# Mutations in a minibinder against a Gemmatimonadota cohesin domain-containing protein

The target was a cohesin domain-containing protein from Gemmatimonadota, possibly a single domain of it.

Target sequence: MRRNMTAGWRVAAVLSFALAASACRDTLGDGAVNPLPSTQATAQLVITPAMAGDSVITVDVRVSGLDGMGASSSAQAKAVSMTAAVAYDTTQLRYLTDASPSDGALRAVNAGRGRVMIAAAHATGFTSDVFARVRFVARSEQAAATLSLQLSELHLSDATDVRERLTVLPTAVLK

Starting binder sequence: DIKEKIYLMRKKLIRIFGDKYKEGIEEEFAEIAKLKSEEEVKKEIQETIDELRKANREDFAND

Computed backbone of the complex, before any changes:
Amino acid sequence: MRRNMTAGWRVAAVLSFALAASACRDTLGDGAVNPLPSTQATAQLVITPAMAGDSVITVDVRVSGLDGMGASSSAQAKAVSMTAAVAYDTTQLRYLTDASPSDGALRAVNAGRGRVMIAAAHATGFTSDVFARVRFVARSEQAAATLSLQLSELHLSDATDVRERLTVLPTAVLK
Amino acid sequence: DIKEKIYLMRKKLIRIFGDKYKEGIEEEFAEIAKLKSEEEVKKEIQETIDELRKANREDFAND
């Protein structure tokens, strides 16, 4: 059932760039002003540097500490849905690929022009802290960059959107 | 169950690829909703994602 889908999309090309120049560009690095309890649900970027002799950087979107976030204490709610963006410096890094684990989730990644937009859905709930994984190529061995995370939604299996209750660590630094 | 999963992925694709693909995504998902196998649904959604990624690059990358 292979239809040519491009025809409809080419006709409906409307250049309406959402100028929601995202406030995540400076989510006010004061998100770490107060030390939160260690059980606080957290979303963050975790960078794995390149191995000796290669230039591939791995970046995880990790979400942890979701236990007890559901509305009902009688139900163990798992995250089933996430939408996020990772901003990066195109002069230091080039997006390479989606390298997310084979965990049964459906993922869509739209990457380019300094943003990696990620949608992920899991029918029964994510079982690992790694909700997404993407790889970049460092353009030099001296590449240094700040990557930024913006979380648009994170829904539990009980349909609760817990984005506003997560602590989102907005940046991670490659050195 | 399957219908809810289809609905969520449709909305997500419109969000991350943008409104210019909305009508095409809705047309594809209307056809996907006719499928009865969850494996076929996942396969067709994956193919739609791949086609969106390709079309989006061709629209913005002139090099």

All structures and binding effects described here came from computation, not measurement.

(1) Glu44Ile/Glu51Phe left the binder's predicted hold on the target looser than that of the starting design. In binder helix 3, Glu44 had grazed target Met1, and Glu51 had rested against target Met5 and Trp9. The mutant could not be placed reliably on the target, so its contacts offered no explanation, and neither mutation could be singled out. The starting design remained the current lead.

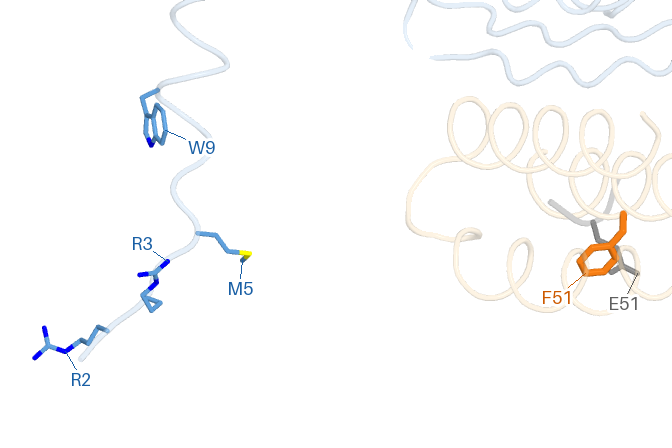
Binder mutation Glu51Phe, with the old side chain in gray, the new one in orange and target Arg2, Arg3, Met5 and Trp9 in blue. The close-ups each come from a single predicted structure, whose polar contacts are dashed; the discussion ignores those that don't recur across predictions.

(2) With Gly24Tyr present, the binder's hold was predicted to stay about the same. Gly24, in helix 2, had only brushed target Trp9, and the much larger tyrosine found no consistent partner. The binder shifted, and its Leu52 and Ala55 lost contact with target Trp9, which suggested that those contacts contributed little. The mutation was not kept.

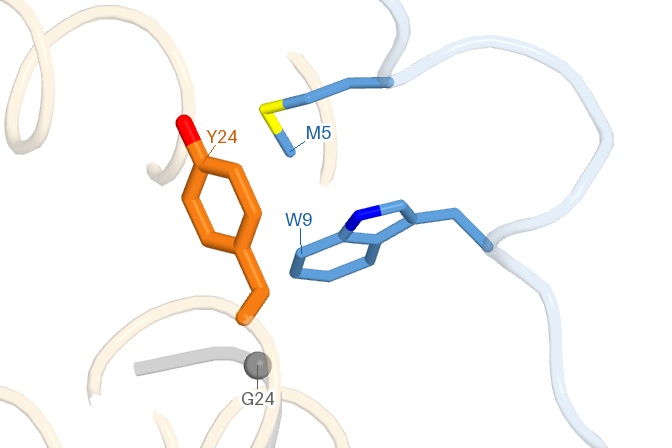
Binder mutation Gly24Tyr, shown with target Met5 and Trp9.

(3) Carrying Arg53Glu, the binder was predicted to attach far more firmly. Arg53, in helix 3, had made no lasting contact, whereas Glu53 formed a hydrogen bond to the backbone of Val109 in a target strand. A carboxylate can accept a hydrogen bond from a backbone NH, which an arginine side chain cannot, and removing a positive charge near target Arg107 may also have helped. The binder settled into a new position, with its Ile49 against target Arg107 and its Asp63 hydrogen-bonded to target Tyr88, while its Glu51 and Ala55 left target Met5 and Trp9, respectively. This design became the current lead.

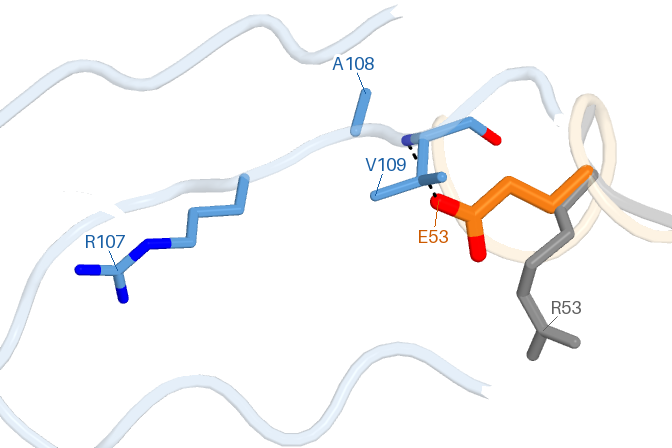
Binder mutation Arg53Glu with target Arg107, Ala108 and Val109, the earlier binder superimposed on the new pose.

(4) Glu27Leu/Phe60Leu left the modelled hold much as it was in the current lead. Binder position 27, in helix 2, engaged the target with neither side chain. In helix 3, Phe60 had no stable contact in the current lead, and Leu60 only skimmed target Asn110, Ala111 and Gly112. Binder Asp63 lost its hydrogen bonds to target Tyr88 and the Arg113 backbone, with no evident net cost. Neither mutation was retained.

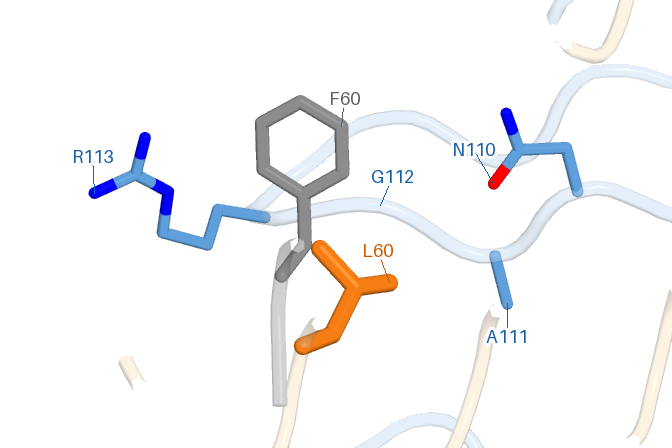
Binder mutation Phe60Leu, shown with target Asn110, Ala111, Gly112 and Arg113.

(5) With Lys12Gln in place, the hold was predicted to tighten. Lys12, in helix 1, had formed hydrogen bonds to target Ser81 and Thr83 and a salt bridge with Glu153. Gln12 still lay against target Ala119, and it hydrogen-bonded to Thr83, Glu153 and the backbones of Met82 and Ala120. An amide both donates and accepts hydrogen bonds, and its fit to these strands probably outweighed the lost salt bridge. Binder Arg15 and Ile16 also gained contacts with target Thr83 and Val109, respectively, although binder Asp63 lost its bond to the target Arg113 backbone. The mutation was carried forward.

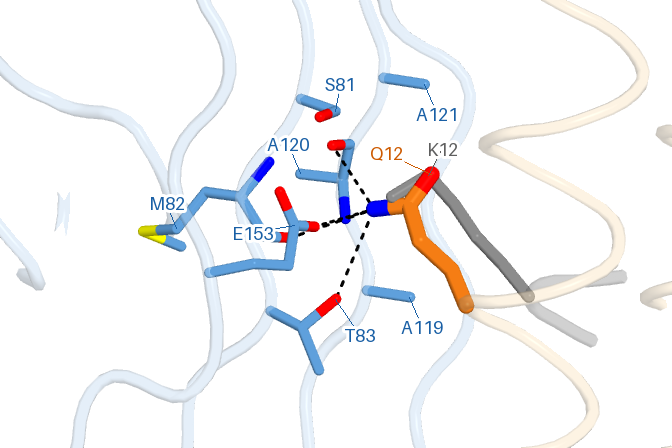
Binder mutation Lys12Gln, shown with target Ser81, Met82, Thr83, Ala119, Ala120 and Glu153.

(6) Carrying Arg15Trp/Ile16Met, the binder was expected to attach far less firmly. In helix 1, Arg15 had lain against target Thr83 and Ser152, and Trp15 exchanged Ser152 for Met117. Met16 covered much the same target surface as Ile16, including Ala108, Val109 and Met117 to Ala119, but lacked the backbone hydrogen bond to Asn110. Binder Met9 and Gln46 also parted from target Ala121 and Leu106, respectively. The bulky indole, the replacement of a branched side chain by a flexible one, or both may have disturbed the seating of the helix. The current lead was unchanged.

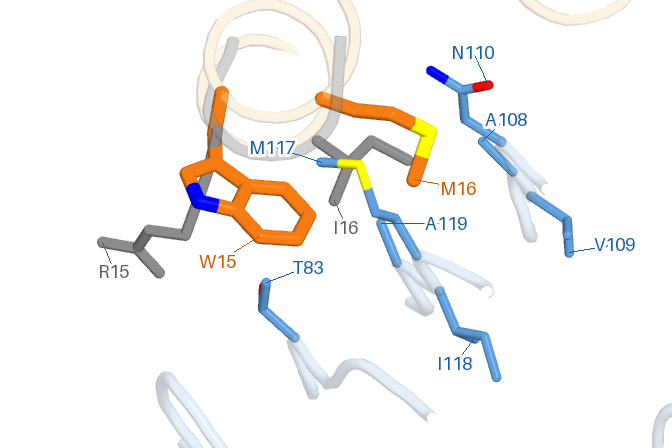
Binder mutations Arg15Trp/Ile16Met, shown with target Thr83, Ala108 to Asn110 and Met117 to Ala119.

(7) Glu28Phe/Asn62Val left the computed hold looser than in the current lead. Glu28, in helix 2, had leaned on target Arg3 and Met5, whereas Phe28 had no regular partner. Position 62, in helix 3, had none before or after. Elsewhere, binder Lys5 lost a hydrogen bond to the target Ala123 backbone, and binder Met9 and Gln46 lost contact with target Ala121 and Leu106. The cost may therefore have been indirect, and it could not be assigned to either mutation. Both were discarded.

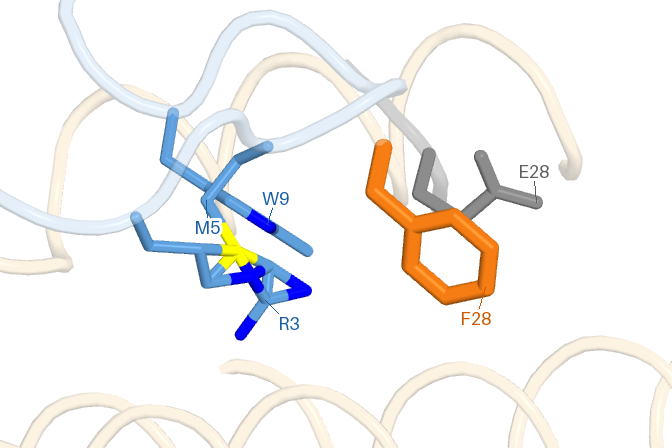
Binder mutation Glu28Phe, shown with target Arg3, Met5 and Trp9.

(8) Provided Lys5Phe was present, the hold was expected to tighten. Lys5, in helix 1, had reached only target Ala123, touching it and hydrogen-bonding to its backbone. Phe5 gave up that bond but spread across target Leu106, Ala121, His122 and Ala123. Covering this largely nonpolar patch with an aromatic ring was probably worth more than the lysine's hydrogen bond. Binder Leu8 also came against target Ser81, while binder Gln46 left target Leu106. This design became the current lead.

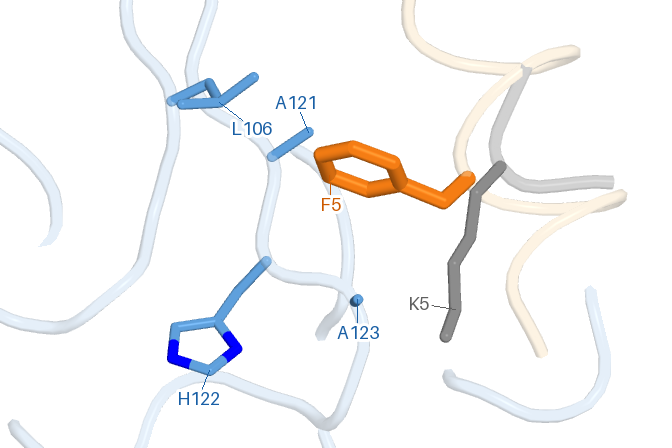
Binder mutation Lys5Phe, shown with target Leu106, Ala121, His122 and Ala123.

(9) Carrying Glu28Ala, the binder was predicted to attach about as firmly as the current lead. Shortening this helix 2 side chain removed its contact with target Met5. Binder Phe60 gained a contact with target Arg113, and binder Met9 lost one with target Leu106. The glutamate thus seemed dispensable, so the result of design 7 more likely reflected the added phenylalanine or Asn62Val. The alanine was not adopted.

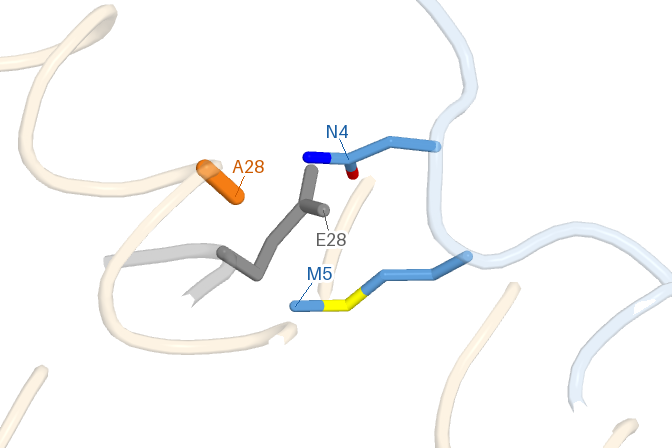
Binder mutation Glu28Ala, shown with target Asn4 and Met5.

(10) Asp1Ser left the predicted hold essentially as it was. Asp1, in the binder's N-terminal loop, had made glancing contact with target Ala123, and Ser1 made none that persisted. The binder moved and its Glu28 separated from target Met5, but both contacts appeared peripheral. The current lead kept Asp1.

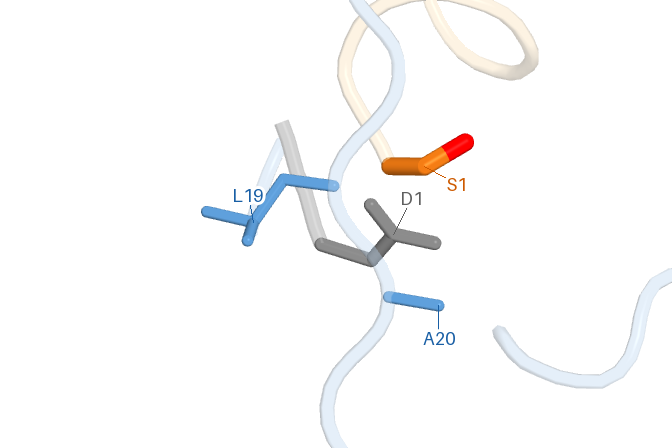
Binder mutation Asp1Ser, shown with target Leu19 and Ala20.

(11) With Ile45Val present, the modelled hold stayed about level. Valine, shorter by a methylene group, preserved the contact between this helix 3 position and target Leu106. The pose changed, taking binder Met9 away from target Leu106 and Ala121 and binder Glu28 away from target Met5. Either branched nonpolar side chain seemed adequate here, and the mutation was not carried forward.

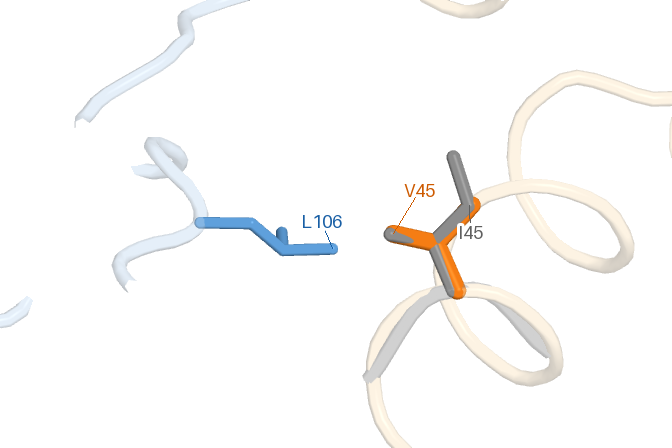
Binder mutation Ile45Val with target Leu106, the earlier binder superimposed on the new pose.

(12) Carrying Phe17Trp, the binder was computed to attach less firmly. Binder Phe17, in helix 1, had sat against target Ala108 and Asn110, and Trp17 reached Val109 as well. However, the neighbouring binder Ile16 lost its own contact with target Val109, and binder Met9 left target Leu106. The larger ring may have crowded a surface that Ile16 already filled well. The current lead kept its phenylalanine.

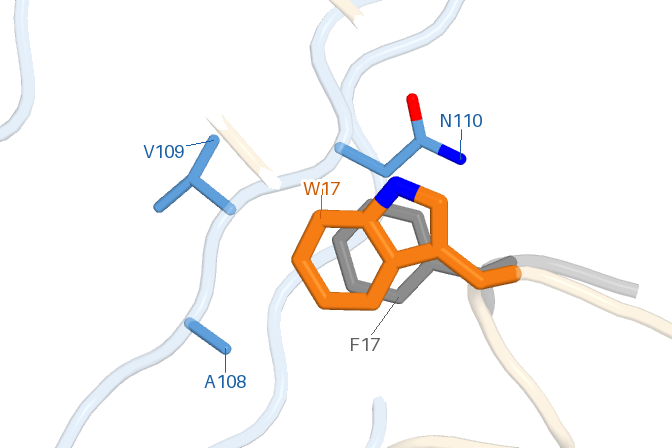
Binder mutation Phe17Trp, shown with target Ala108, Val109 and Asn110.

(13) Glu31Gln/Glu51Gln left the expected hold about the same as in the current lead. Glu31 in helix 2 and Glu51 in helix 3 had only grazed target Arg3 and Trp9, respectively, and neither glutamine engaged the target consistently. These negative charges appeared to matter little, at least when removed together. The pair was not retained.

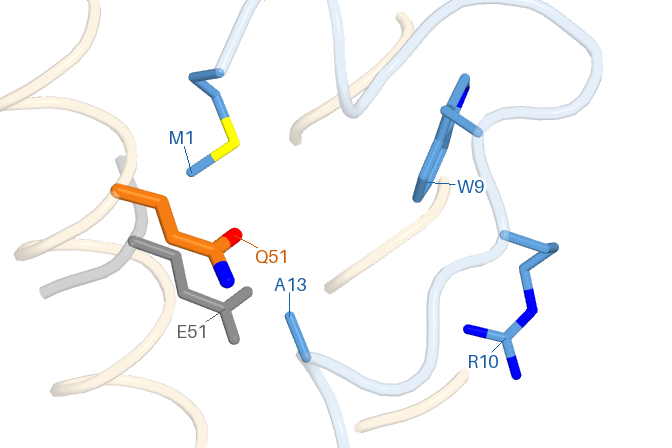
Binder mutation Glu51Gln, shown with target Met1, Trp9, Arg10 and Ala13.

(14) With Tyr21Trp in place, the hold was predicted to remain much the same. Tyr21, in helix 2, had rested on target Trp9. Trp21 did not maintain that contact, and binder Leu52 lost it too. As in design 2, this suggested that the target's N-terminal segment added little to the interface. The mutation was set aside.

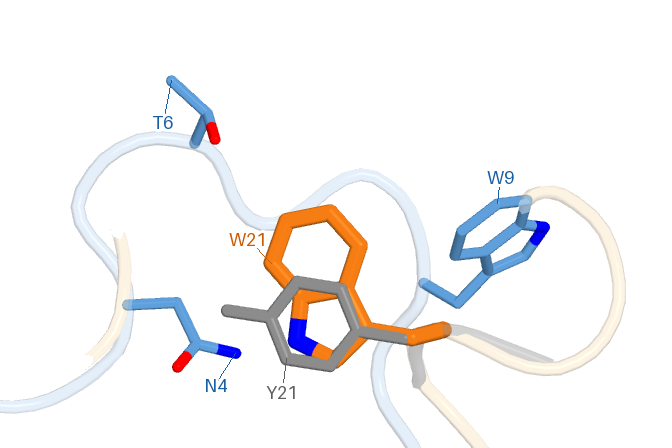
Binder mutation Tyr21Trp with target Asn4, Thr6 and Trp9, the earlier binder superimposed on the new pose.

(15) Carrying Glu38Asp, the binder was expected to attach with roughly equal firmness. Glu38, in helix 3, had just reached target Ala123, and the shorter aspartate had no stable partner. The binder shifted, its Met9 and Lys42 leaving target Leu106 and its Glu28 leaving target Met5, so none of these contacts seemed essential. The current lead was unchanged.

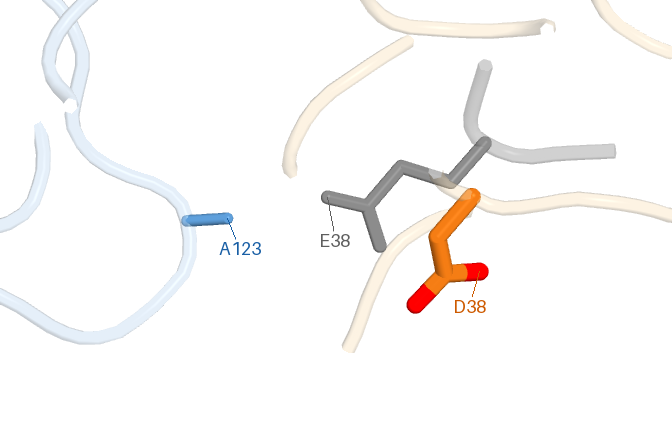
Binder mutation Glu38Asp, shown with target Ala123.

(16) Phe60Arg/Asp63Gln left the predicted hold tighter than in the current lead. Phe60, in helix 3, had lacked a lasting contact, whereas Arg60 formed a hydrogen bond to target Asn110. In the binder's C-terminal loop, Asp63 had brushed target Arg113, and Gln63 had no regular partner. A long hydrogen-bond donor reaching Asn110 was a plausible source of the gain, although neither mutation was examined alone. Both were kept.

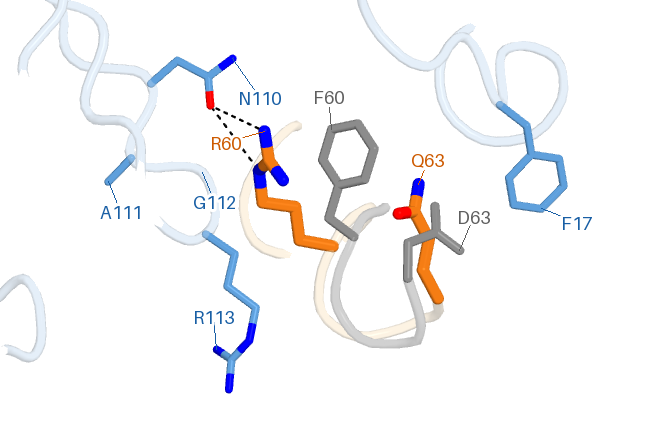
Binder mutations Phe60Arg/Asp63Gln, shown with target Asn110, Ala111, Gly112 and Arg113.

Design 16 was the best overall. It carried Lys5Phe/Lys12Gln/Arg53Glu/Phe60Arg/Asp63Gln, had a confidently modelled interface and was predicted to bind far more firmly than the starting design.

Final binder sequence: DIKEFIYLMRKQLIRIFGDKYKEGIEEEFAEIAKLKSEEEVKKEIQETIDELEKANREDRANQ

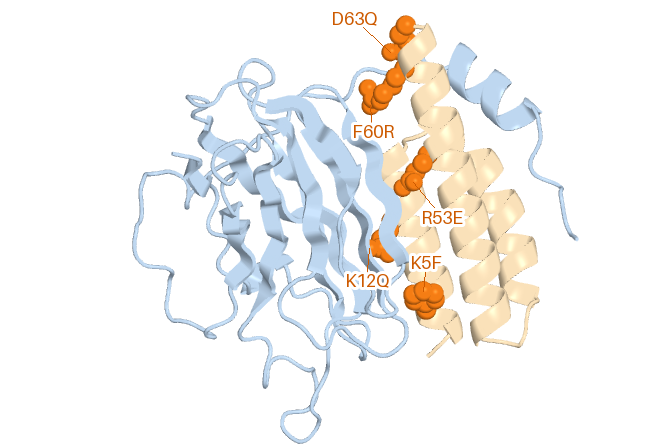
The whole final complex, with the target in pale blue, the binder in pale orange and the side chains that differ from the start as orange spheres.

The predictions favored a binder that laid helices 1 and 3 across the target's strands, combining nonpolar cover with hydrogen bonds to the target backbone. In helix 1, they preferred an aromatic ring to lysine at position 5, over target Leu106 and Ala121 to Ala123. At position 12 they preferred a neutral amide, able to bond with target Thr83, Glu153 and the Met82 and Ala120 backbones. Binder Ile16 and Phe17 supplied suitably sized nonpolar side chains for the target surface around Ala108, Asn110 and Met117, with Arg15 alongside on target Thr83 and Ser152.

In helix 3, the predictions strongly favored glutamate over arginine at position 53, facing the target Val109 backbone. Branched nonpolar residues at binder positions 45 and 49 covered target Leu106 to Ala108. Binder Asn56 and Arg60, the latter assessed only together with Gln63, provided polar partners for target Asn110.

The predictions disfavored tryptophan at binder position 17 and, most strongly, Arg15Trp/Ile16Met, which suggested little room for added bulk or altered shape in that part of helix 1. The hydrophobic pairs Glu44Ile/Glu51Phe and Glu28Phe/Asn62Val were also disfavored, and no mutation facing the target's N-terminal segment brought a predicted gain.